# A nanobody against an Immunity protein 35 domain

An arginine stands out on a loop of the target, an Immunity protein 35 domain-containing protein from Flavobacteriales. It offers a binder a positive charge, a long side chain to lie against and a backbone open to hydrogen bonding.

Target sequence: MLNKEEIKEIAKRYVKEIQEEINIELIILSEMTINKSYGSIYFWGAKDSKKHRLAGNGPFLVESKAGRVLQFGTADPTEYYITQYENGTWKPGSNDVWYPN

Starting nanobody: QVQLVESGGGLVQAGGSLRLSCAASGFTPSLGIMAWFRRAPGKEREFVAAINLNSGSTYYTDSVKGRFTISRDHAKNTVSLQMNSLRPEDTAVYYCARVYLEYDEYKEEYFRYWGQGTRVTVSA

A model of the two together, with the target as the first chain:
Amino acid sequence: MLNKEEIKEIAKRYVKEIQEEINIELIILSEMTINKSYGSIYFWGAKDSKKHRLAGNGPFLVESKAGRVLQFGTADPTEYYITQYENGTWKPGSNDVWYPN
Amino acid sequence: QVQLVESGGGLVQAGGSLRLSCAASGFTPSLGIMAWFRRAPGKEREFVAAINLNSGSTYYTDSVKGRFTISRDHAKNTVSLQMNSLRPEDTAVYYCARVYLEYDEYKEEYFRYWGQGTRVTVSA
Repeated sequence: MLNKEEIKEIAKRYVKEIQEEINIELIILSEMTINKSYGSIYFWGAKDSKKHRLAGNGPFLVESKAGRVLQFGTADPTEYYITQYENGTWKPGSNDVWYPN
Repeated sequence: QVQLVESGGGLVQAGGSLRLSCAASGFTPSLGIMAWFRRAPGKEREFVAAINLNSGSTYYTDSVKGRFTISRDHAKNTVSLQMNSLRPEDTAVYYCARVYLEYDEYKEEYFRYWGQGTRVTVSA
């Protein structure tokens, strides 16, 4: 089981990978982070949100078991995705899953 | 390195249907807009349709509304363009493209990544 500091570092690395791909400076909105027993859900966006309106920057979960990252969508409220994950009913696509190593 | 590959082009009679696909590979986060553009012989490349990969929201140019449907297969990381009631003026090379920002209108110059194109010919 990874501790909160370890999963936060994974979250930072995930956002950095996206930032490098899209070439837009990104930040994690730390005050919005939702902590759960199974991991943490991170909100993020463009550092300059007035200049860069990202298309579909939904929050993501970093699981504490092994640091697997699950990218949520923006079509529904975050609570819907959390509920689907907790019930085992959400089926992520191949691009919704990212592994730290 | 995002790579986009179109498929599904061909020759079809007017009134017929054709389904184009665009597959994305490489690191492709569930973020951004996938769009179809087309270039008819002797014309500039024009916007056809777009879909927000995260929300599923869709956008169409007026001349294709009601005839074309853009959709995504989230599990397969593909985007499709179902083209029904085809007309000779739909003859073009169709390109898929990707951008990470949302715009009120989608112009060619906003898109960073492009496929090589797939040819669609609609015979009278």

All structures and binding outcomes here are predicted by computation, and none is measured. Numbering runs sequentially along each chain, without an antibody scheme.

At the start, the binder's CDR3 follows the loop bearing that arginine, target R53. CDR1 reaches the target helix around I18 and E21, while CDR2 sits by target T74. Each design is compared with its parent, the best design so far.

## 1. N54S

N54S in CDR2 gives a better predicted binder and is carried forward. Asparagine hydrogen-bonds to the backbone of target G56, F72 and T74. Serine keeps only the bonds to T74, backbone and side chain, and rests against G56. Since bonds are lost, the gain may reflect an easier fit against these glycine-containing loops.

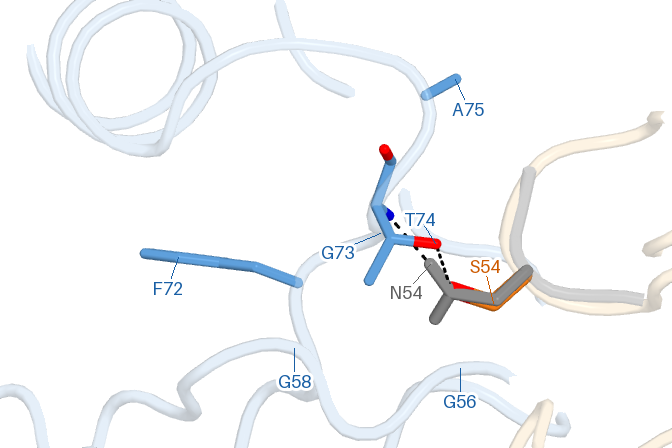
N54S near target G56, F72 and T74, with the old side chain gray, the new one orange and target residues blue. Each close-up shows one of several predicted models, with close polar atoms joined by dashes; the text counts only contacts that most of the models share.

## 2. S55M/E102D

S55M/E102D is a far poorer predicted binder. Binder position 55 only grazes target T74 and A75 with either side chain. In CDR3, the shorter aspartate keeps the backbone bonds to target R53 but loses touch with target A55. That small difference hardly explains the large drop.

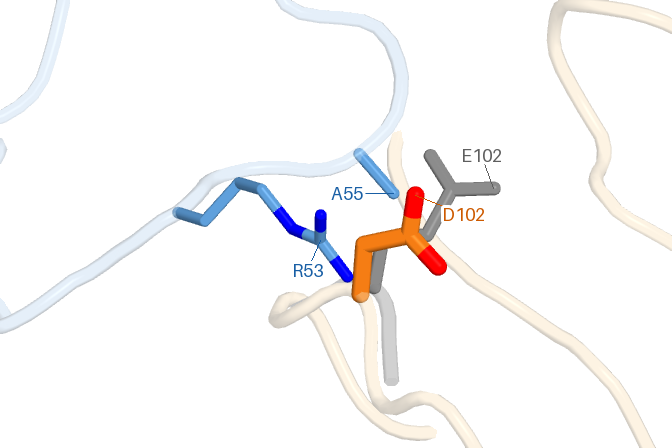
E102D beside target R53 and A55.

## 3. T28K

With T28K, predicted binding is about the same, so the parent stays. This CDR1 threonine only brushes target N95, and lysine forms no salt bridge despite approaching target E21.

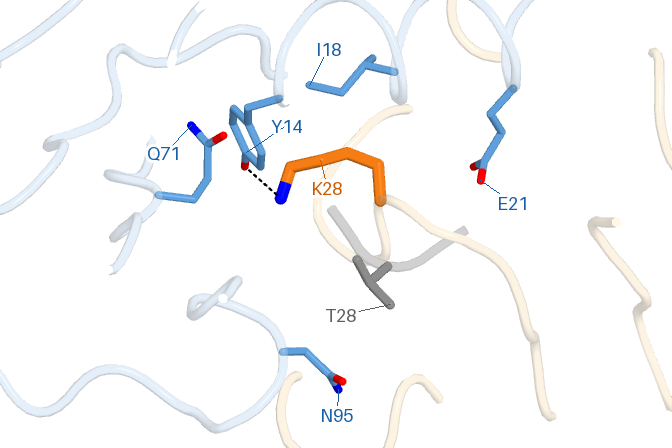
T28K near target E21 and N95, with the old binder laid onto the new pose.

## 4. G32M/I33F

G32M/I33F makes a much poorer predicted binder. In the parent's CDR1, G32 pairs its backbone with target A55, and I33 leans on the same residue. The variant cannot be placed reliably. Larger side chains may crowd this close approach, though neither change is tested alone.

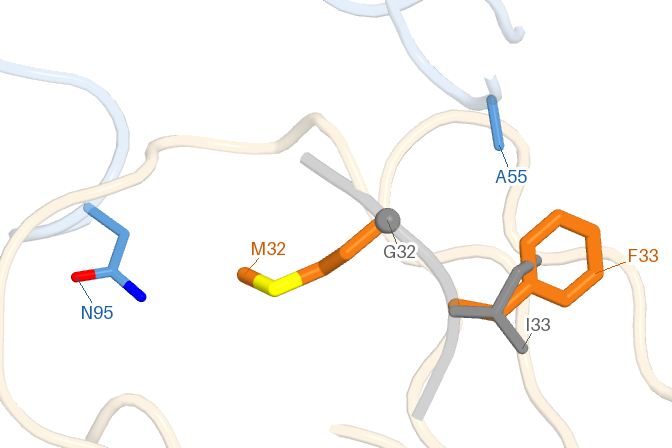
G32M/I33F with target A55 and N95.

## 5. S55Y/E102S

Predicted binding is far poorer with S55Y/E102S. Binder S55 has little contact to lose, whereas E102 lies along target R53 and A55. No dependable complex emerges, so the cause could be tyrosine's bulk, the loss of glutamate's reach, or both.

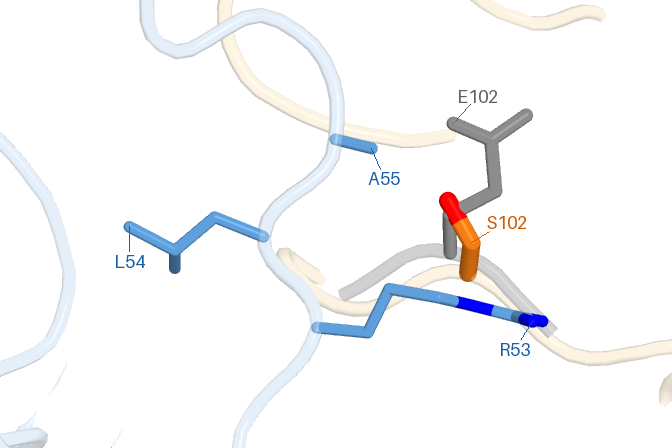
E102S beside target R53, L54 and A55.

## 6. L31D/I33L

L31D/I33L yields a much poorer predicted binder. The parent's L31 nestles against target I22, W44, G56 and N57, with I33 against target A55. The variant's position is uncertain. Burying a charge in that largely nonpolar patch would plausibly be costly, but I33L may contribute too.

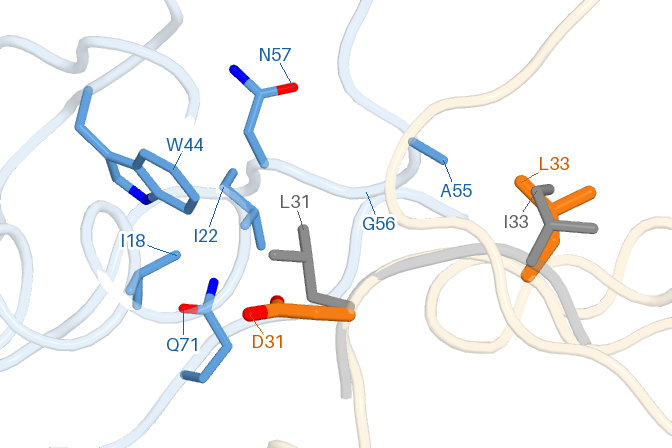
L31D/I33L laid onto the parent's pose, near target I22, W44 and A55.

## 7. L31G

L31G leaves predicted binding roughly level and is not kept. Glycine gives up leucine's contacts with target I22 and W44, while binder T28 gains hydrogen bonds to target E21, perhaps in compensation. Losing leucine is therefore unlikely to explain design 6 by itself.

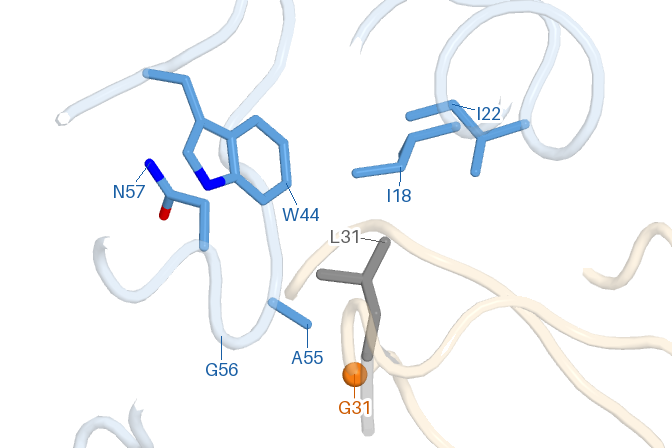
L31G near target I22, W44 and G56.

## 8. E102D

Alone, E102D is a comparable predicted binder, and the parent stands. Aspartate preserves the backbone bonds to target R53 and, here, the contact with target A55. The drop in design 2 thus seems to come from S55M or from the combination.

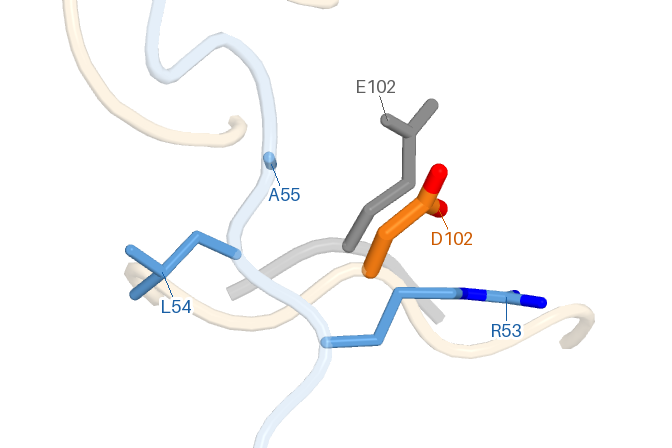
E102D alongside target R53, L54 and A55.

## 9. D104Q/R112S

D104Q/R112S makes little difference to predicted binding and is set aside. CDR3 loses both the salt bridge from D104 to target R53 and the bond from R112 to the backbone of target I22. Such polar contacts compete with water and may be worth little, or new bonds from binder T28 to target N95 may offset them.

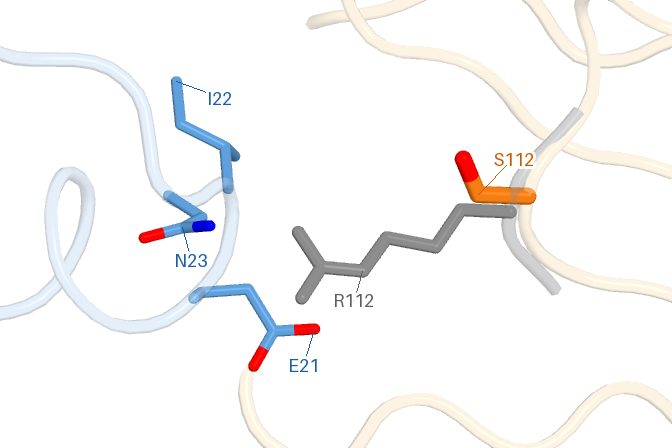
R112S near target E21, I22 and N23.

## 10. F27D/E102Y

A far poorer predicted binder results from F27D/E102Y. Binder F27 covers target E17, I18 and E21, whereas aspartate makes no lasting contact, possibly repelled by the glutamates. Binder Y102 still pairs with the backbone of target R53, but its contact with target A55 goes, as does binder D104's salt bridge. Either change could be responsible.

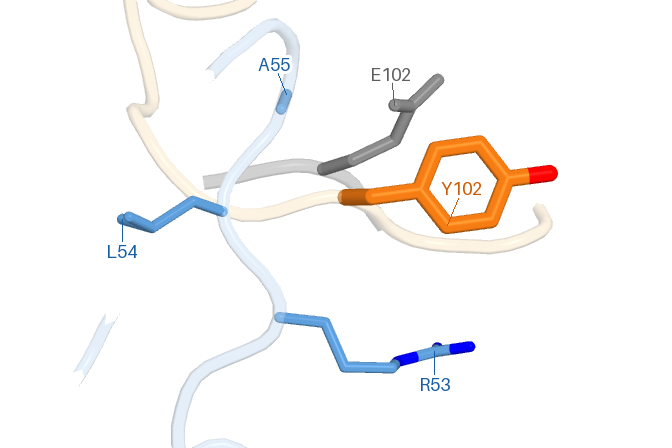
E102Y beside target R53, L54 and A55.

## 11. D104W/R112F

D104W/R112F is about even with the parent in predicted binding and is not adopted. Neither aromatic side chain settles on the target, and the bonds to target R53 and I22 from these positions vanish. As in design 9, both look dispensable.

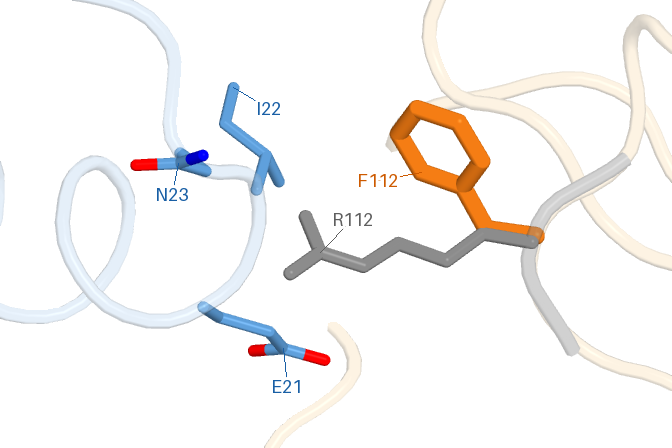
R112F near target E21, I22 and N23.

## 12. S54N/Y100F

S54N/Y100F is a poorer predicted binder. Asparagine regains its bonds to target G56 and F72, but design 1 already favors serine here. In CDR3, phenylalanine keeps tyrosine's contacts with target I22 and A55 but lacks the hydroxyl that bonds to target E21. The reversion could explain the decline, leaving the hydroxyl's worth unclear.

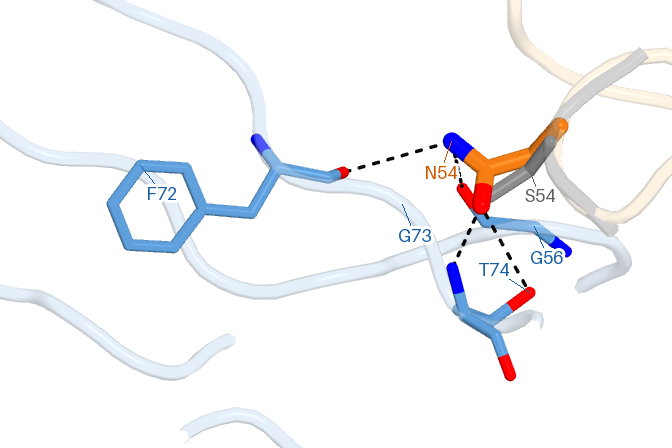
S54N among target G56, F72, G73 and T74.

## 13. F27R/L101W

After F27R/L101W, predicted binding is essentially unchanged, and the parent remains. Arginine trades phenylalanine's nonpolar contacts for a salt bridge to target E17. Tryptophan keeps leucine's contacts with target I24, H52 and L54 and adds A46 and R53. Hydrogen bonds lost elsewhere, including binder Y100's to target E21, may cancel any gain.

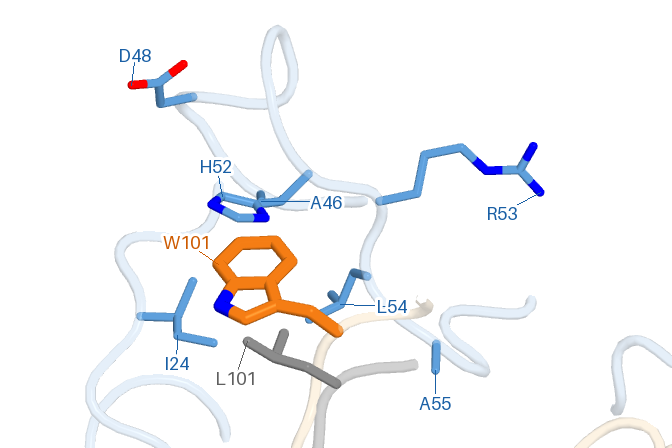
L101W near target I24, A46, H52 and L54.

## 14. T28N/L31I

T28N/L31I gives a similar predicted binder and is not retained. Binder N28 bonds to target N95 through its backbone, which requires no particular side chain. Isoleucine still meets target W44 and G56 but leaves I22 and N57, a tolerance consistent with design 7.

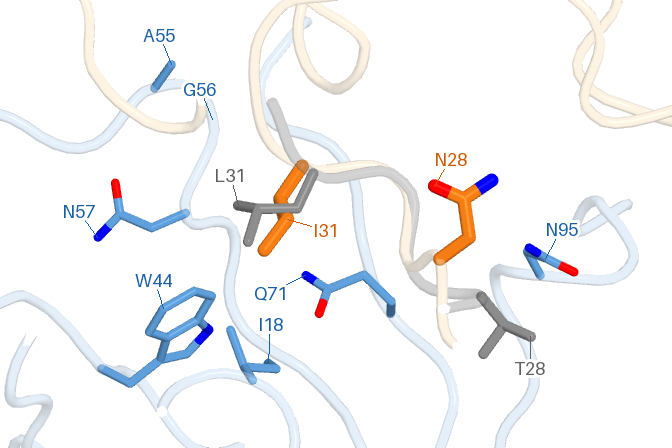
T28N/L31I near target W44, G56 and N95.

## 15. Y113N

Predicted binding holds steady with Y113N, and the parent is kept. This CDR3 tyrosine bonds to the backbone of target E21, while asparagine finds no stable partner. That bond apparently adds little.

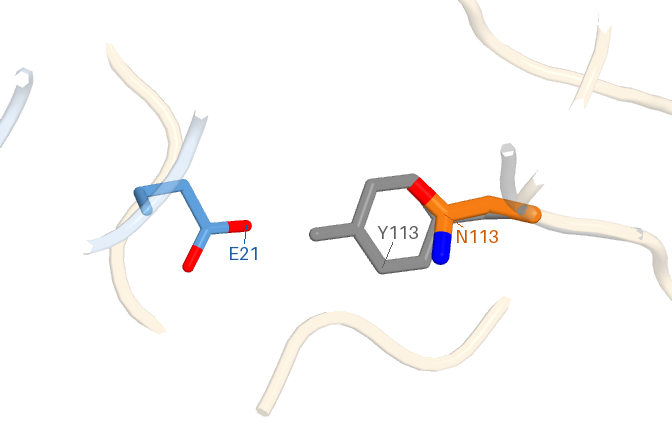
Y113N beside target E21.

## 16. P29V/L101E

P29V/L101E is a better predicted binder and becomes the parent. In CDR1, proline only skims the target, whereas valine sits against Y14 and I18 on the target helix. In CDR3, glutamate keeps leucine's contacts with target I24 and H52, gives up L54, and hydrogen-bonds to H52 and the R53 backbone. Binder T28 also gains bonds to target E21. Both changes seem suited to their surroundings, but their contributions cannot be separated.

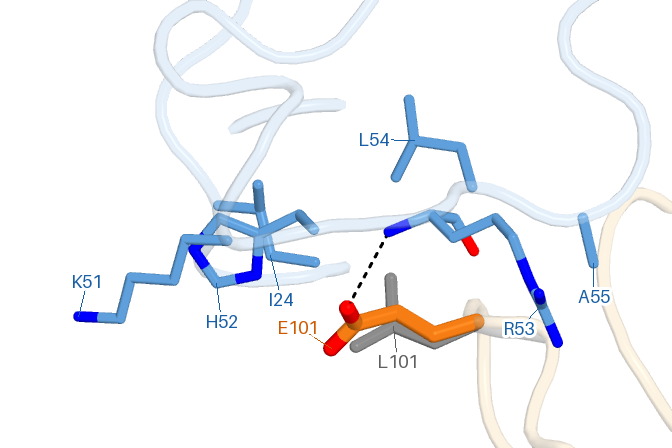
L101E among target I24, H52 and R53.

## 17. R112L

R112L is neither a better nor a poorer predicted binder and is left behind. In this parent, arginine only brushes target E21 and N23, and leucine is just as loosely placed by target I22.

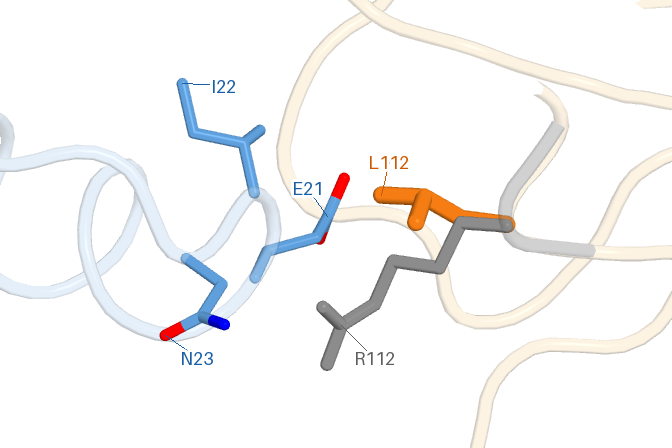
R112L near target E21, I22 and N23.

## 18. R112Q/Y113V

R112Q/Y113V produces a better predicted binder, and both changes are kept. Glutamine, like arginine, scarcely meets the target, and valine loses tyrosine's bond to the backbone of target E21. The contacts do not explain the gain, and neither change can take sole credit.

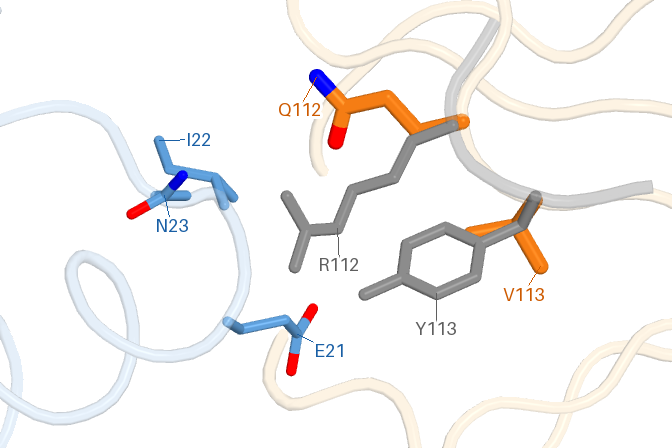
R112Q/Y113V near target E21, I22 and N23.

## The resulting nanobody

Design 18 is the best overall, carrying P29V/N54S/L101E/R112Q/Y113V. It is a far better predicted binder than the start, with an interface modelled at moderate confidence.

Final sequence: QVQLVESGGGLVQAGGSLRLSCAASGFTVSLGIMAWFRRAPGKEREFVAAINLSSGSTYYTDSVKGRFTISRDHAKNTVSLQMNSLRPEDTAVYYCARVYEEYDEYKEEYFQVWGQGTRVTVSA

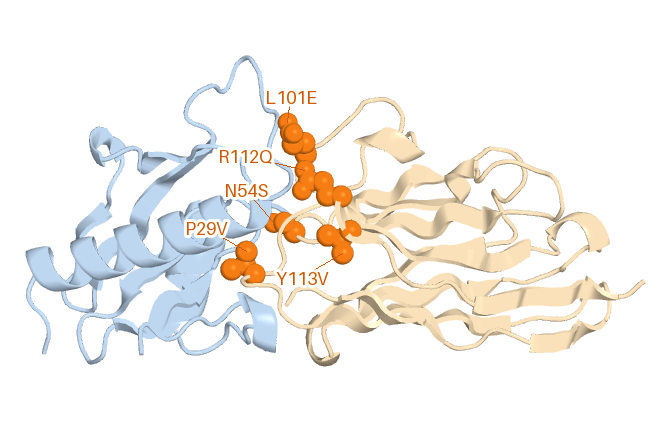
The final complex, with the target pale blue, the binder pale orange and side chains that differ from the start as orange spheres.

## What this target wants from a binder

The predictions favor a binder that hugs the target loop from H52 to G56. Binder G32 and Y100 pair their backbones with target A55, I33 rests against it, and E102 pairs with target R53. Either acidic residue serves at binder position 102.

Around this core, they favor serine over asparagine at binder position 54. They also favor, as a pair, nonpolar V29 against the target helix and hydrogen-bonding E101 beside target H52. Binder position 31 accepts leucine, isoleucine or glycine, and positions 28 and 104 tolerate the changes tried. Binder positions 112 and 113 need no firm contact, with glutamine and valine together faring best.

The warnings all come from paired changes, so they are tentative. On the binder, the predictions argue against added bulk at 32 and 33, large side chains at 55, aspartate at 27 or 31, and serine or tyrosine at 102.